The starting design is an antibody Fv that sits across a helix and neighboring loops of an asymmetrical bis(5'-nucleosyl)-tetraphosphatase from candidate-phyla bacteria. All structures and outcomes here come from a prediction model, and real binding may differ.

Target: MQYSYGIIPFLKEKSGYNVLLVQHIGGHWSFPKGRMEPQETPLQTAKREVFEETGLTDITVFPNVYFDHYYSFFDREGGLINKRVGFFVGEVYDDTVVLQKAELRNFCWKSVENALRLLTFESDKNILQKAYVHFVKH

Starting design: VH: EVQLVESGGGLVQPGGSLRLSCAASEFTISSYRMSWVRQAPGKGLEWVSVIYRNGRARYADSVKGRFTISRDSSKNTLYLQMNSLRAEDTAVYYCARVMGYSSFGYWGQGTLVTVSS VL: DIQMTQPPSPLFASVGDRVTITCRASQSINNALAWYQQKPGKAPKLLIYKASNLQSGVPSRFSGSGSETEFTLTISSLQPDDFATYYCQQFFDRPLTFGQGTKVEIK

The two are predicted to dock like this:
């Protein structure tokens, strides 16, 4: 089982909230995330990967609010890989992004409505909807 | 050139209040994150507070509930309201402009706050 | 909170020496580290951000290295202007925290 963790970063604006989306080199839009390293907790992984990919720090994370999904694929050698991808919900206070150019080609801040249109995968759209409901209740 | 000039420091008794000001020039203060950082005499640096571009504020635990960071865009000035002062608040207080990576790229000269009976 | 530890002060050196100052974080901070120089009666000055990036206007004799938990500031050939106290600061997580400082004094 491979584990990846990230943070769905919400930024408060005068008229609501925006969320950060990143565009992978391959063209798909998603949230910032990455693979867990040995000795890390899921939250440590999420914070590190969001920092590495986007430069974002100073994130208030809701440690008990977490959404995930699972999928499987075959690697280049024909081995079955099971993967869990999980997202924490976080609030950020600064919108400055410095992309990790090796893996990402673009980023944007979007309203939840527009982010739902831009996200490539249905699983990410479902997670965003759940995350937003939890975020605005607090 | 970018300049930050603090004022309002002085001698105050424990339990007292003091308001620090930081006048900014050559940039619009509301366009950047701004912070207060303090340094007790002969000691190291301690982050105190930050105000974000959207006006939200965060504080070190040691000052939460006692200090309030604010700004006045019309005067291009940052403020730190300090209430219920304690001896351990004695320090030089610097205002600083926060860089894109939460480091402090521009600092004022500092203003000394002494809390003593 | 993330604790930042620097070697005890003072560190004695002569003009022309290669000086290294270390900084250790209590947990991994990736490369979210800055270095500052401070002279008596003056505000700190940013030297290095993101562990190894030289701030504009800082002499090239200053360099930074390291990642995760171990970081080094190096002055390749100490100049008279470099006798000062040096602080590391992490910006990976709040609260933002500084090392206690390392004073570089004339030998």
């Amino acid at each position: 089982m491979q584990y990846s963790y990230g943070i769905i970063p919400f930024l408060k604006e005068k008229s609501g909230y925006n969320v950060l989306l990143v565009q992978h080199i391959g063209g798909h839009w998603s949230f910032p995330k990455g693979r867990m390293e040995p000795q890390e907790t899921p939250l440590q992984t999420a914070k590190r990967e969001v920092f590495e990919e986007t430069g974002l720090t100073d994130i208030t994370v809701f440690p008990n609010v977490y959404f995930d999904h699972y999928y499987s694929f075959f690697d280049r050698e024909g081995g079955l890989i099971n993967k869990r991808v999980g997202f924490f919900v976080g609030e950020v206070y600064d919108d400055t992004v410095v992309l990790q150019k090796a893996e990402l080609r673009n980023f944007c801040w979007k309203s939840v409505e527009n982010a739902l249109r831009l996200l490539t995968f249905e699983s990410d759209k479902n997670i965003l909807q759940k995350a937003y409901v939890h975020f605005v209740k607090h | 050139e970018v300049q930050l000039v603090e004022s309002g420091g002085g001698l105050v008794q424990p339990g007292g209040s003091l308001r620090l000001s930081c006048a900014a020039s050559e940039f619009t203060i509301s366009s950047y994150r701004m912070s207060w950082v303090r340094q007790a005499p002969g000691k190291g640096l301690e982050w105190v507070s930050v105000i974000y571009r959207n006006g939200r504020a965060r504080y070190a635990d040691s000052v939460k509930g006692r200090f309030t960071i604010s700004r006045d865009s019309s005067k291009n000035t940052l403020y730190l309201q300090m209430n219920s002062l304690r001896a351990e608040d004695t320090a030089v207080y610097y205002c600083a402009r926060v860089m894109g990576y939460s480091s402090f790229g521009y600092w004022g000269q500092g203003t000394l706050v002494t809390v003593s009976s | 909170d993330i604790q930042m530890t620097q070697p005890p002060s003072p560190l004695f050196a002569s003009v022309g020496d290669r000086v290294t100052i270390t900084c250790r974080a209590s947990q991994s901070i990736n490369n979210a580290l800055a270095w500052y120089q401070q002279k008596p009666g003056k505000a700190p000055k940013l030297l290095i951000y993101k562990a190894s990036n030289l701030q504009s206007g800082v002499p090239s004799r200053f360099s930074g290295s390291g990642s995760e938990t171990e970081f080094t500031l190096t002055i390749s050939s100490l100049q008279p202007d470099d006798f000062a106290t040096y602080y590391c600061q992490q910006f990976f997580d709040r609260p933002l925290t500084f090392g206690q400082g390392t004073k570089v004094e004339i030998k």

Residues are numbered sequentially along each chain. Heavy Arg33, Arg53 and Arg56 form salt bridges with the target's acidic Asp94, Asp95 and Glu91, while heavy Tyr52 and Arg58 lie against target Tyr93. Light Asn30, Ala32, Phe91 and Phe92 gather around Phe51 on the target's helix.

What happens when light Phe92Leu removes an aromatic ring from CDR-L3?

Prediction: The candidate ranks about level with the start, which stays the best design so far. The ring lies against target Lys47, Arg48 and Phe51, and leucine keeps the latter two. With small gains and losses elsewhere, a smaller hydrophobic side chain seems adequate here.

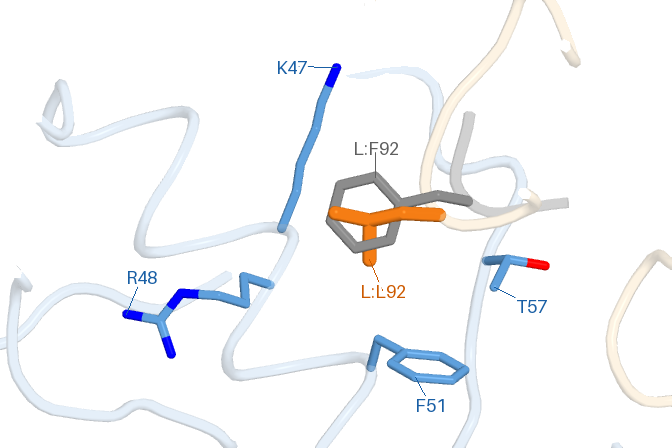
Light Phe92Leu is shown near target Lys47, Arg48 and Phe51, with the old side chain gray, the new one orange and target residues blue. Each close-up shows one of several predicted models, with close polar atoms joined by dashes; the text goes by what most predictions agree on, which may be fewer bonds.

How does heavy Arg33Gly, in CDR-H1, fare?

Prediction: It ranks far lower and is dropped. The arginine rests against target Asp94 and pairs with its charge, and with glycine the antibody cannot be placed reliably. That salt bridge may be an anchor, though glycine could also loosen the loop.

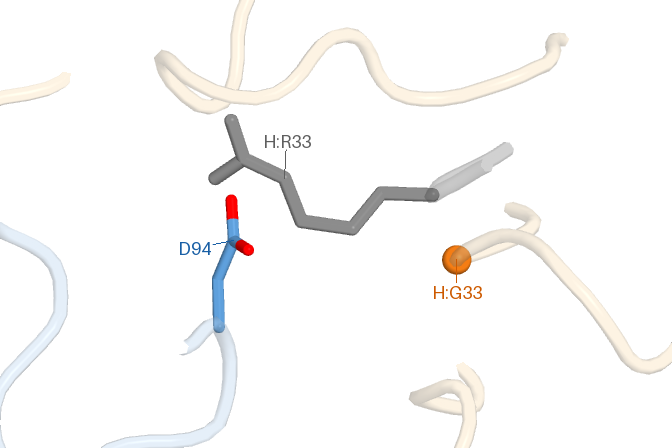
Heavy Arg33Gly is shown with target Asp94.

What does heavy Tyr101Phe do in CDR-H3?

Prediction: It is computed to be harmless but no gain, so tyrosine stays. Both rings touch target Val98, which suggests that the hydroxyl adds little to this nonpolar contact.

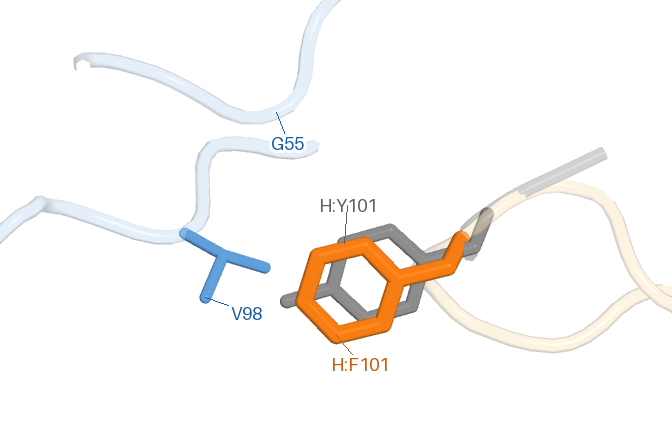
Heavy Tyr101Phe is shown with target Gly55 and Val98.

What comes of light Asn30Tyr + Arg94Met + Leu96Pro?

Prediction: This candidate is predicted to bind better and becomes the best design so far. In CDR-L1, light Tyr30 gives up asparagine's hydrogen bond to target Glu52 but spreads over Arg48, Phe51 and Glu52. In CDR-L3, light Met94 stays against target Asp58 without arginine's salt bridge, and position 96 makes no lasting contact before or after.

Heavy Tyr101 now also reaches target Phe51 and Gly55, and heavy Arg58 pairs with target Asp58. Broader coverage of the helix may explain the gain, but no single substitution can take the credit.

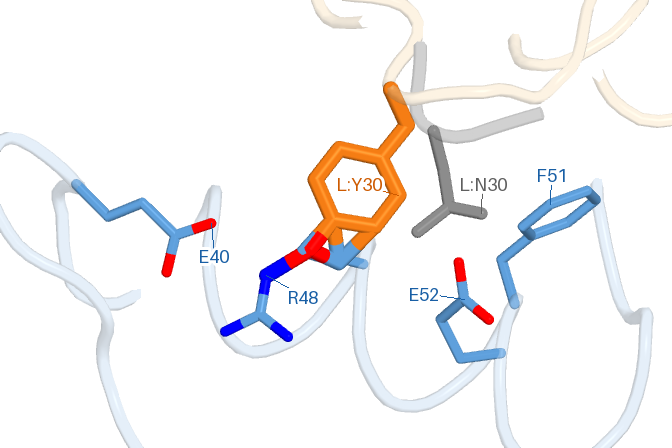
Light Asn30Tyr is shown with target Arg48, Phe51 and Glu52.

Where does heavy Tyr52Phe + Tyr101Gln, with light Phe91Leu, leave the design?

Prediction: It ranks far below the best design so far and is set aside. In CDR-H2, heavy Phe52 keeps target Tyr93 but loses Asp94 and the hydrogen bond to Asp58. Heavy Gln101 lets go of target Phe51, Gly55 and Val98. Light Leu91 only grazes target Thr57, where phenylalanine made a backbone hydrogen bond and also touched Asp58. Several parts of the interface weaken together, so the blame cannot be divided.

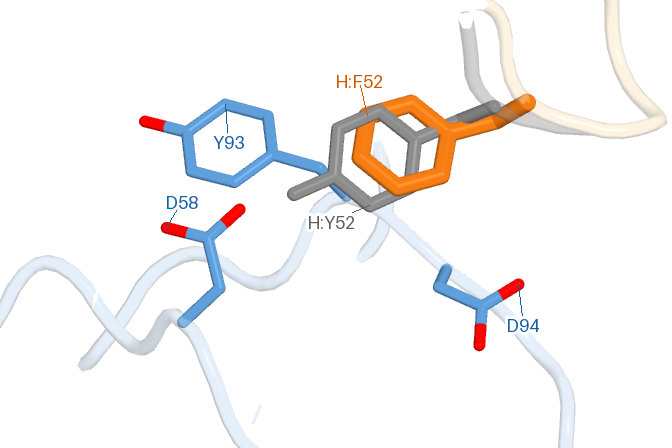
Heavy Tyr52Phe is shown with target Asp58, Tyr93 and Asp94.

And heavy Tyr52Leu + Arg58Asp, with light Asp93Tyr?

Prediction: The combination is computed to be strongly unfavorable and is not kept. No trustworthy bound arrangement emerges. The substitutions remove heavy Tyr52's hydrogen bond and heavy Arg58's salt bridge, both to target Asp58, along with light Asp93's salt bridge to target Lys47. Putting an acid opposite target Asp58 plausibly causes repulsion, though that effect is not isolated.

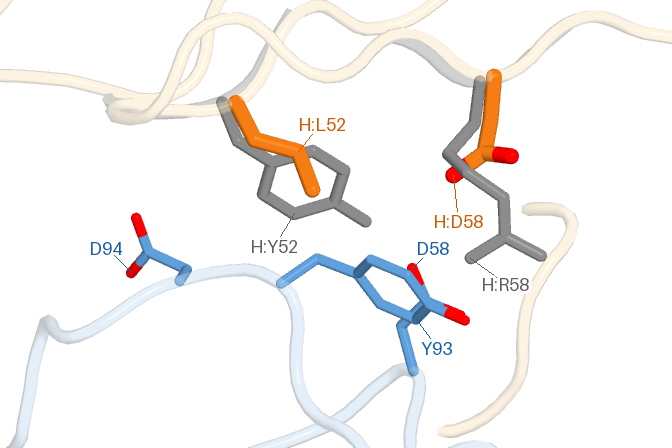
Heavy Tyr52Leu + Arg58Asp is shown on the earlier design's pose, with target Asp58, Tyr93 and Asp94.

What is the effect of heavy Tyr101Glu alone?

Prediction: It is predicted to impair binding severely, and tyrosine stays. Glutamate hardly reaches target Phe51, Gly55 and Val98, which the ring covered, and light Tyr30 loses touch with target Glu52. A carboxylate probably pays heavily for leaving water to face this largely nonpolar patch.

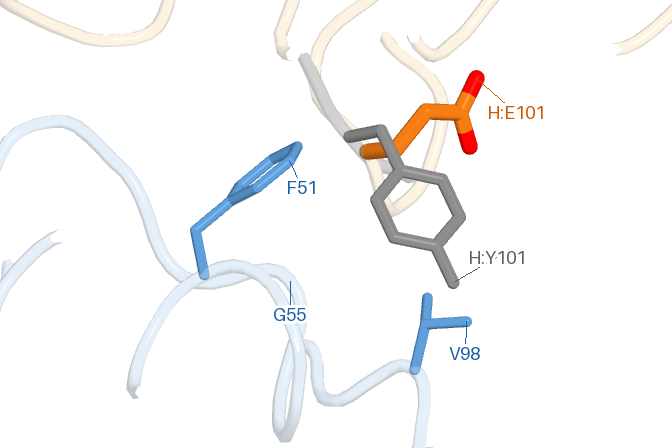
Heavy Tyr101Glu is shown with target Phe51, Gly55 and Val98.

How does heavy Tyr101Ile compare?

Prediction: The ranking scarcely moves, and the best design so far stands. Isoleucine also gives up most of the ring's contacts, merely brushing target Val98. Contacts shift elsewhere, with heavy Arg53 and Asn54 gaining hydrogen bonds to target Thr96 and the Tyr93 backbone. These may compensate, and the contrast with glutamate suggests that nonpolar character matters more here than a ring.

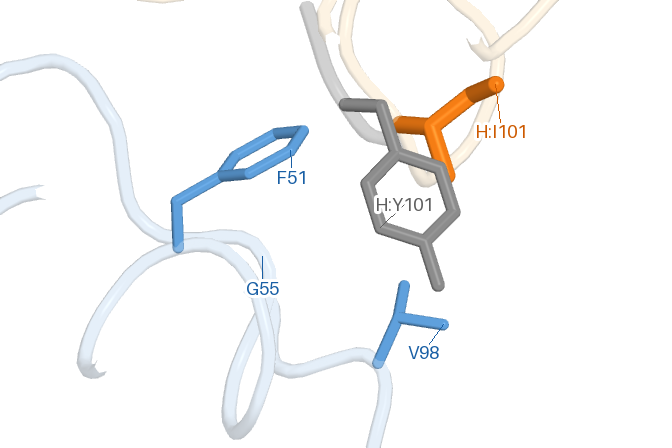
Heavy Tyr101Ile is shown with target Phe51, Gly55 and Val98.

What follows from heavy Tyr52Thr, with light Tyr30Phe + Ala32Val?

Prediction: The set is predicted to be harmless overall, without displacing the best design so far. Heavy Thr52 keeps only target Tyr93, and light Phe30 keeps only target Arg48. Light Val32 holds alanine's contact with target Phe51 and adds Thr57. Gains may be masking losses, but the hydrogen bond from heavy Tyr52 to target Asp58 appears dispensable in this setting.

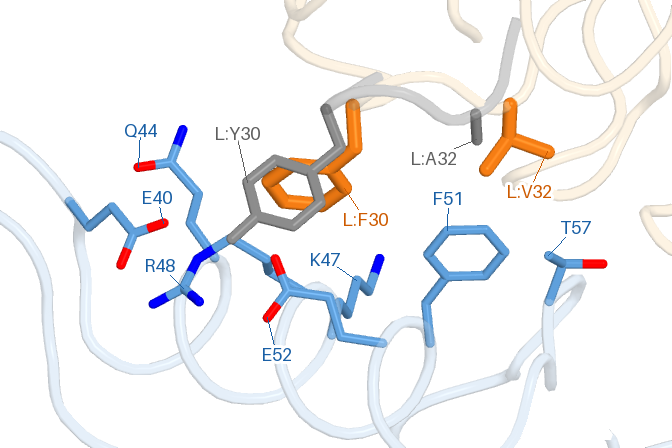
Light Tyr30Phe + Ala32Val is shown with target Arg48, Phe51, Glu52 and Thr57.

What does heavy Gly100Glu bring to CDR-H3?

Prediction: It is predicted to improve binding and is carried forward in the best design so far. Glycine scarcely meets target Val98, whereas glutamate lies against it. No salt bridge appears, so the benefit may come from the side chain's carbon stem or from a less floppy loop. A charge that is costly at heavy position 101 is accommodated right next door.

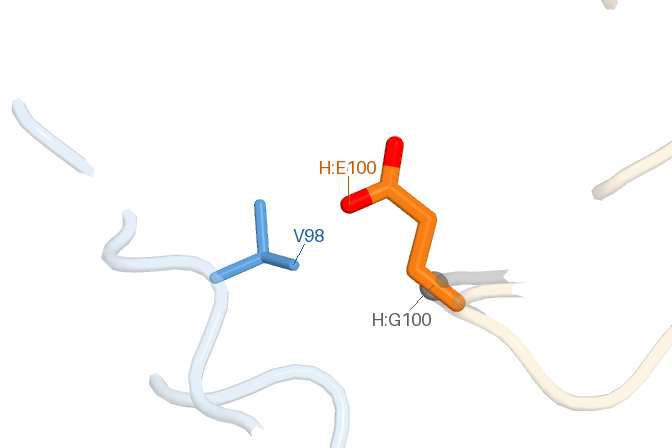
Heavy Gly100Glu is shown with target Val98.

What happens with light Ala32Phe, in CDR-L1?

Prediction: The substitution is predicted to be very harmful, so alanine remains. The ring keeps target Phe51 and adds Gly55 and Thr57, but heavy Tyr101 loses target Phe51 and Gly55, and heavy Ser102 no longer rests against Thr57. The ring seems to crowd out CDR-H3, whereas the smaller valine was tolerated in combination.

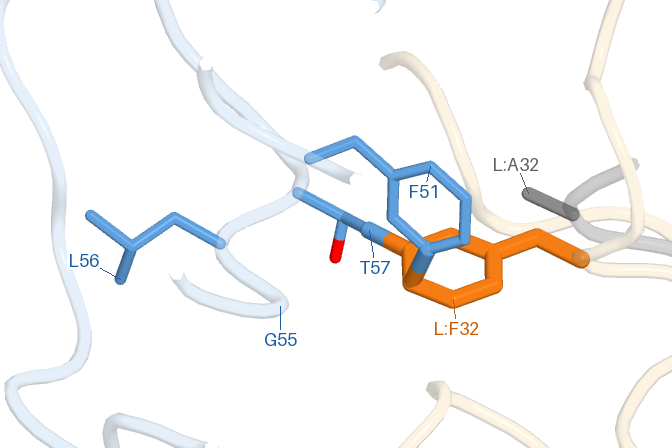
Light Ala32Phe is shown with target Phe51, Gly55 and Thr57.

Does light Gln55His, in CDR-L2, change anything?

Prediction: The candidate ranks much the same and is not adopted. Neither side chain makes sustained contact with the target, which probably explains the indifference.

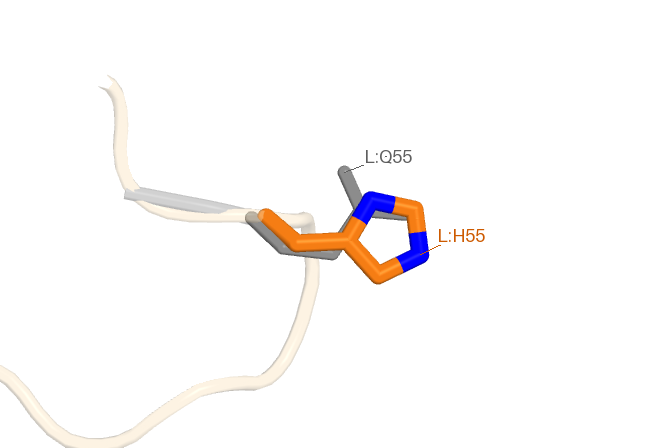
Light Gln55His is shown, with no target residue near enough to be drawn.

How does heavy Arg58Tyr, in CDR-H2, turn out?

Prediction: This candidate is predicted to bind much worse, and arginine is retained. Tyrosine forfeits the salt bridge to target Asp58 and only skims Tyr93. Across the interface, light Tyr30 slips off target Phe51 and Glu52. Both candidates that replace this arginine fall sharply, suggesting that its charge and reach help seat the whole antibody.

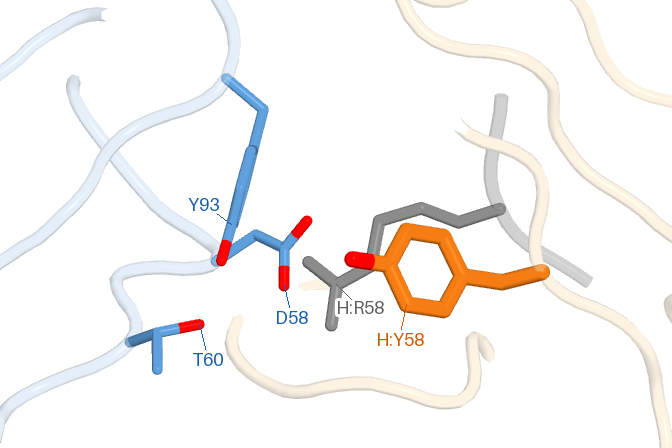
Heavy Arg58Tyr is shown with target Asp58, Thr60 and Tyr93.

What about heavy Ser102Phe, in CDR-H3?

Prediction: It ranks higher and becomes the best design so far. Serine touches and hydrogen-bonds to target Thr57, while phenylalanine keeps the contact without the bond. Heavy Arg33, Tyr52 and Asn54 gain contacts with target Thr96, Asp58 and the Tyr93 backbone, respectively, as the light chain loses some around Phe51 and Asp58. A larger nonpolar surface and a closer heavy-chain fit may outweigh those losses.

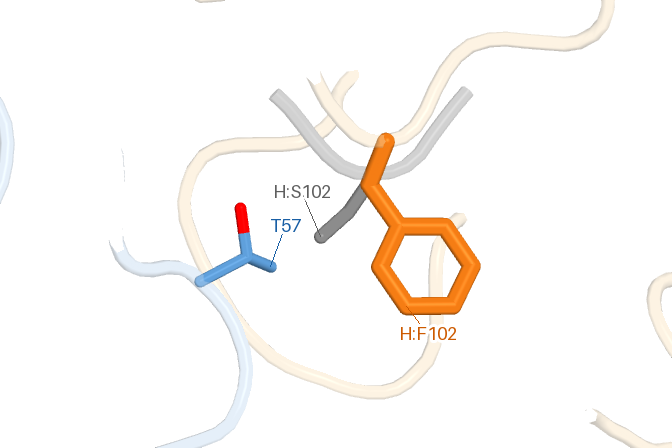
Heavy Ser102Phe is shown with target Thr57.

The best design overall carries heavy Gly100Glu + Ser102Phe and light Asn30Tyr + Arg94Met + Leu96Pro. It ranks far higher than the start, and its interface is predicted with confidence.

Final design: VH: EVQLVESGGGLVQPGGSLRLSCAASEFTISSYRMSWVRQAPGKGLEWVSVIYRNGRARYADSVKGRFTISRDSSKNTLYLQMNSLRAEDTAVYYCARVMEYFSFGYWGQGTLVTVSS VL: DIQMTQPPSPLFASVGDRVTITCRASQSIYNALAWYQQKPGKAPKLLIYKASNLQSGVPSRFSGSGSETEFTLTISSLQPDDFATYYCQQFFDMPPTFGQGTKVEIK

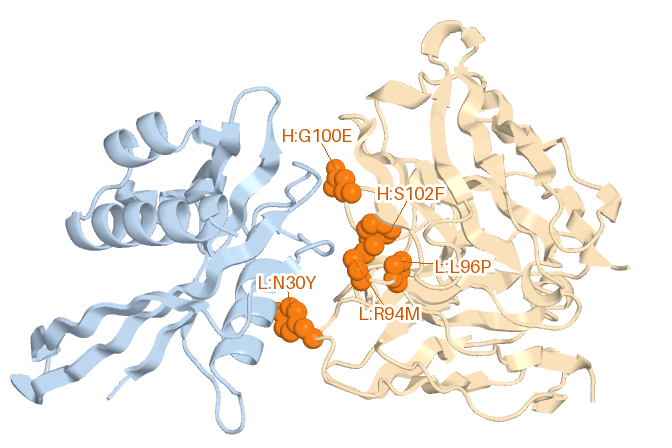
The whole final complex is shown, target pale blue and binder pale orange, with side chains that differ from the start as orange spheres.

What, then, does this target want from a binder? The predictions favor positive charge facing its acidic loops, above all heavy Arg33 at target Asp94 and heavy Arg58 at target Asp58 and Tyr93. Heavy Arg53, heavy Arg56 and light Asp93 supply further salt bridges, none tested alone.

Around target Phe51, Gly55, Thr57 and Val98, they favor nonpolar coverage: tyrosine, phenylalanine or isoleucine at heavy 101, phenylalanine at heavy 102, and phenylalanine or leucine at light 92. Glutamate is preferred to glycine at heavy 100, and light Tyr30, Met94 and Pro96 are supported only as a group. The predictions argue against removing either key arginine, placing an acid at heavy 101, or putting a bulky ring at light 32, where a small side chain appears to leave room for CDR-H3.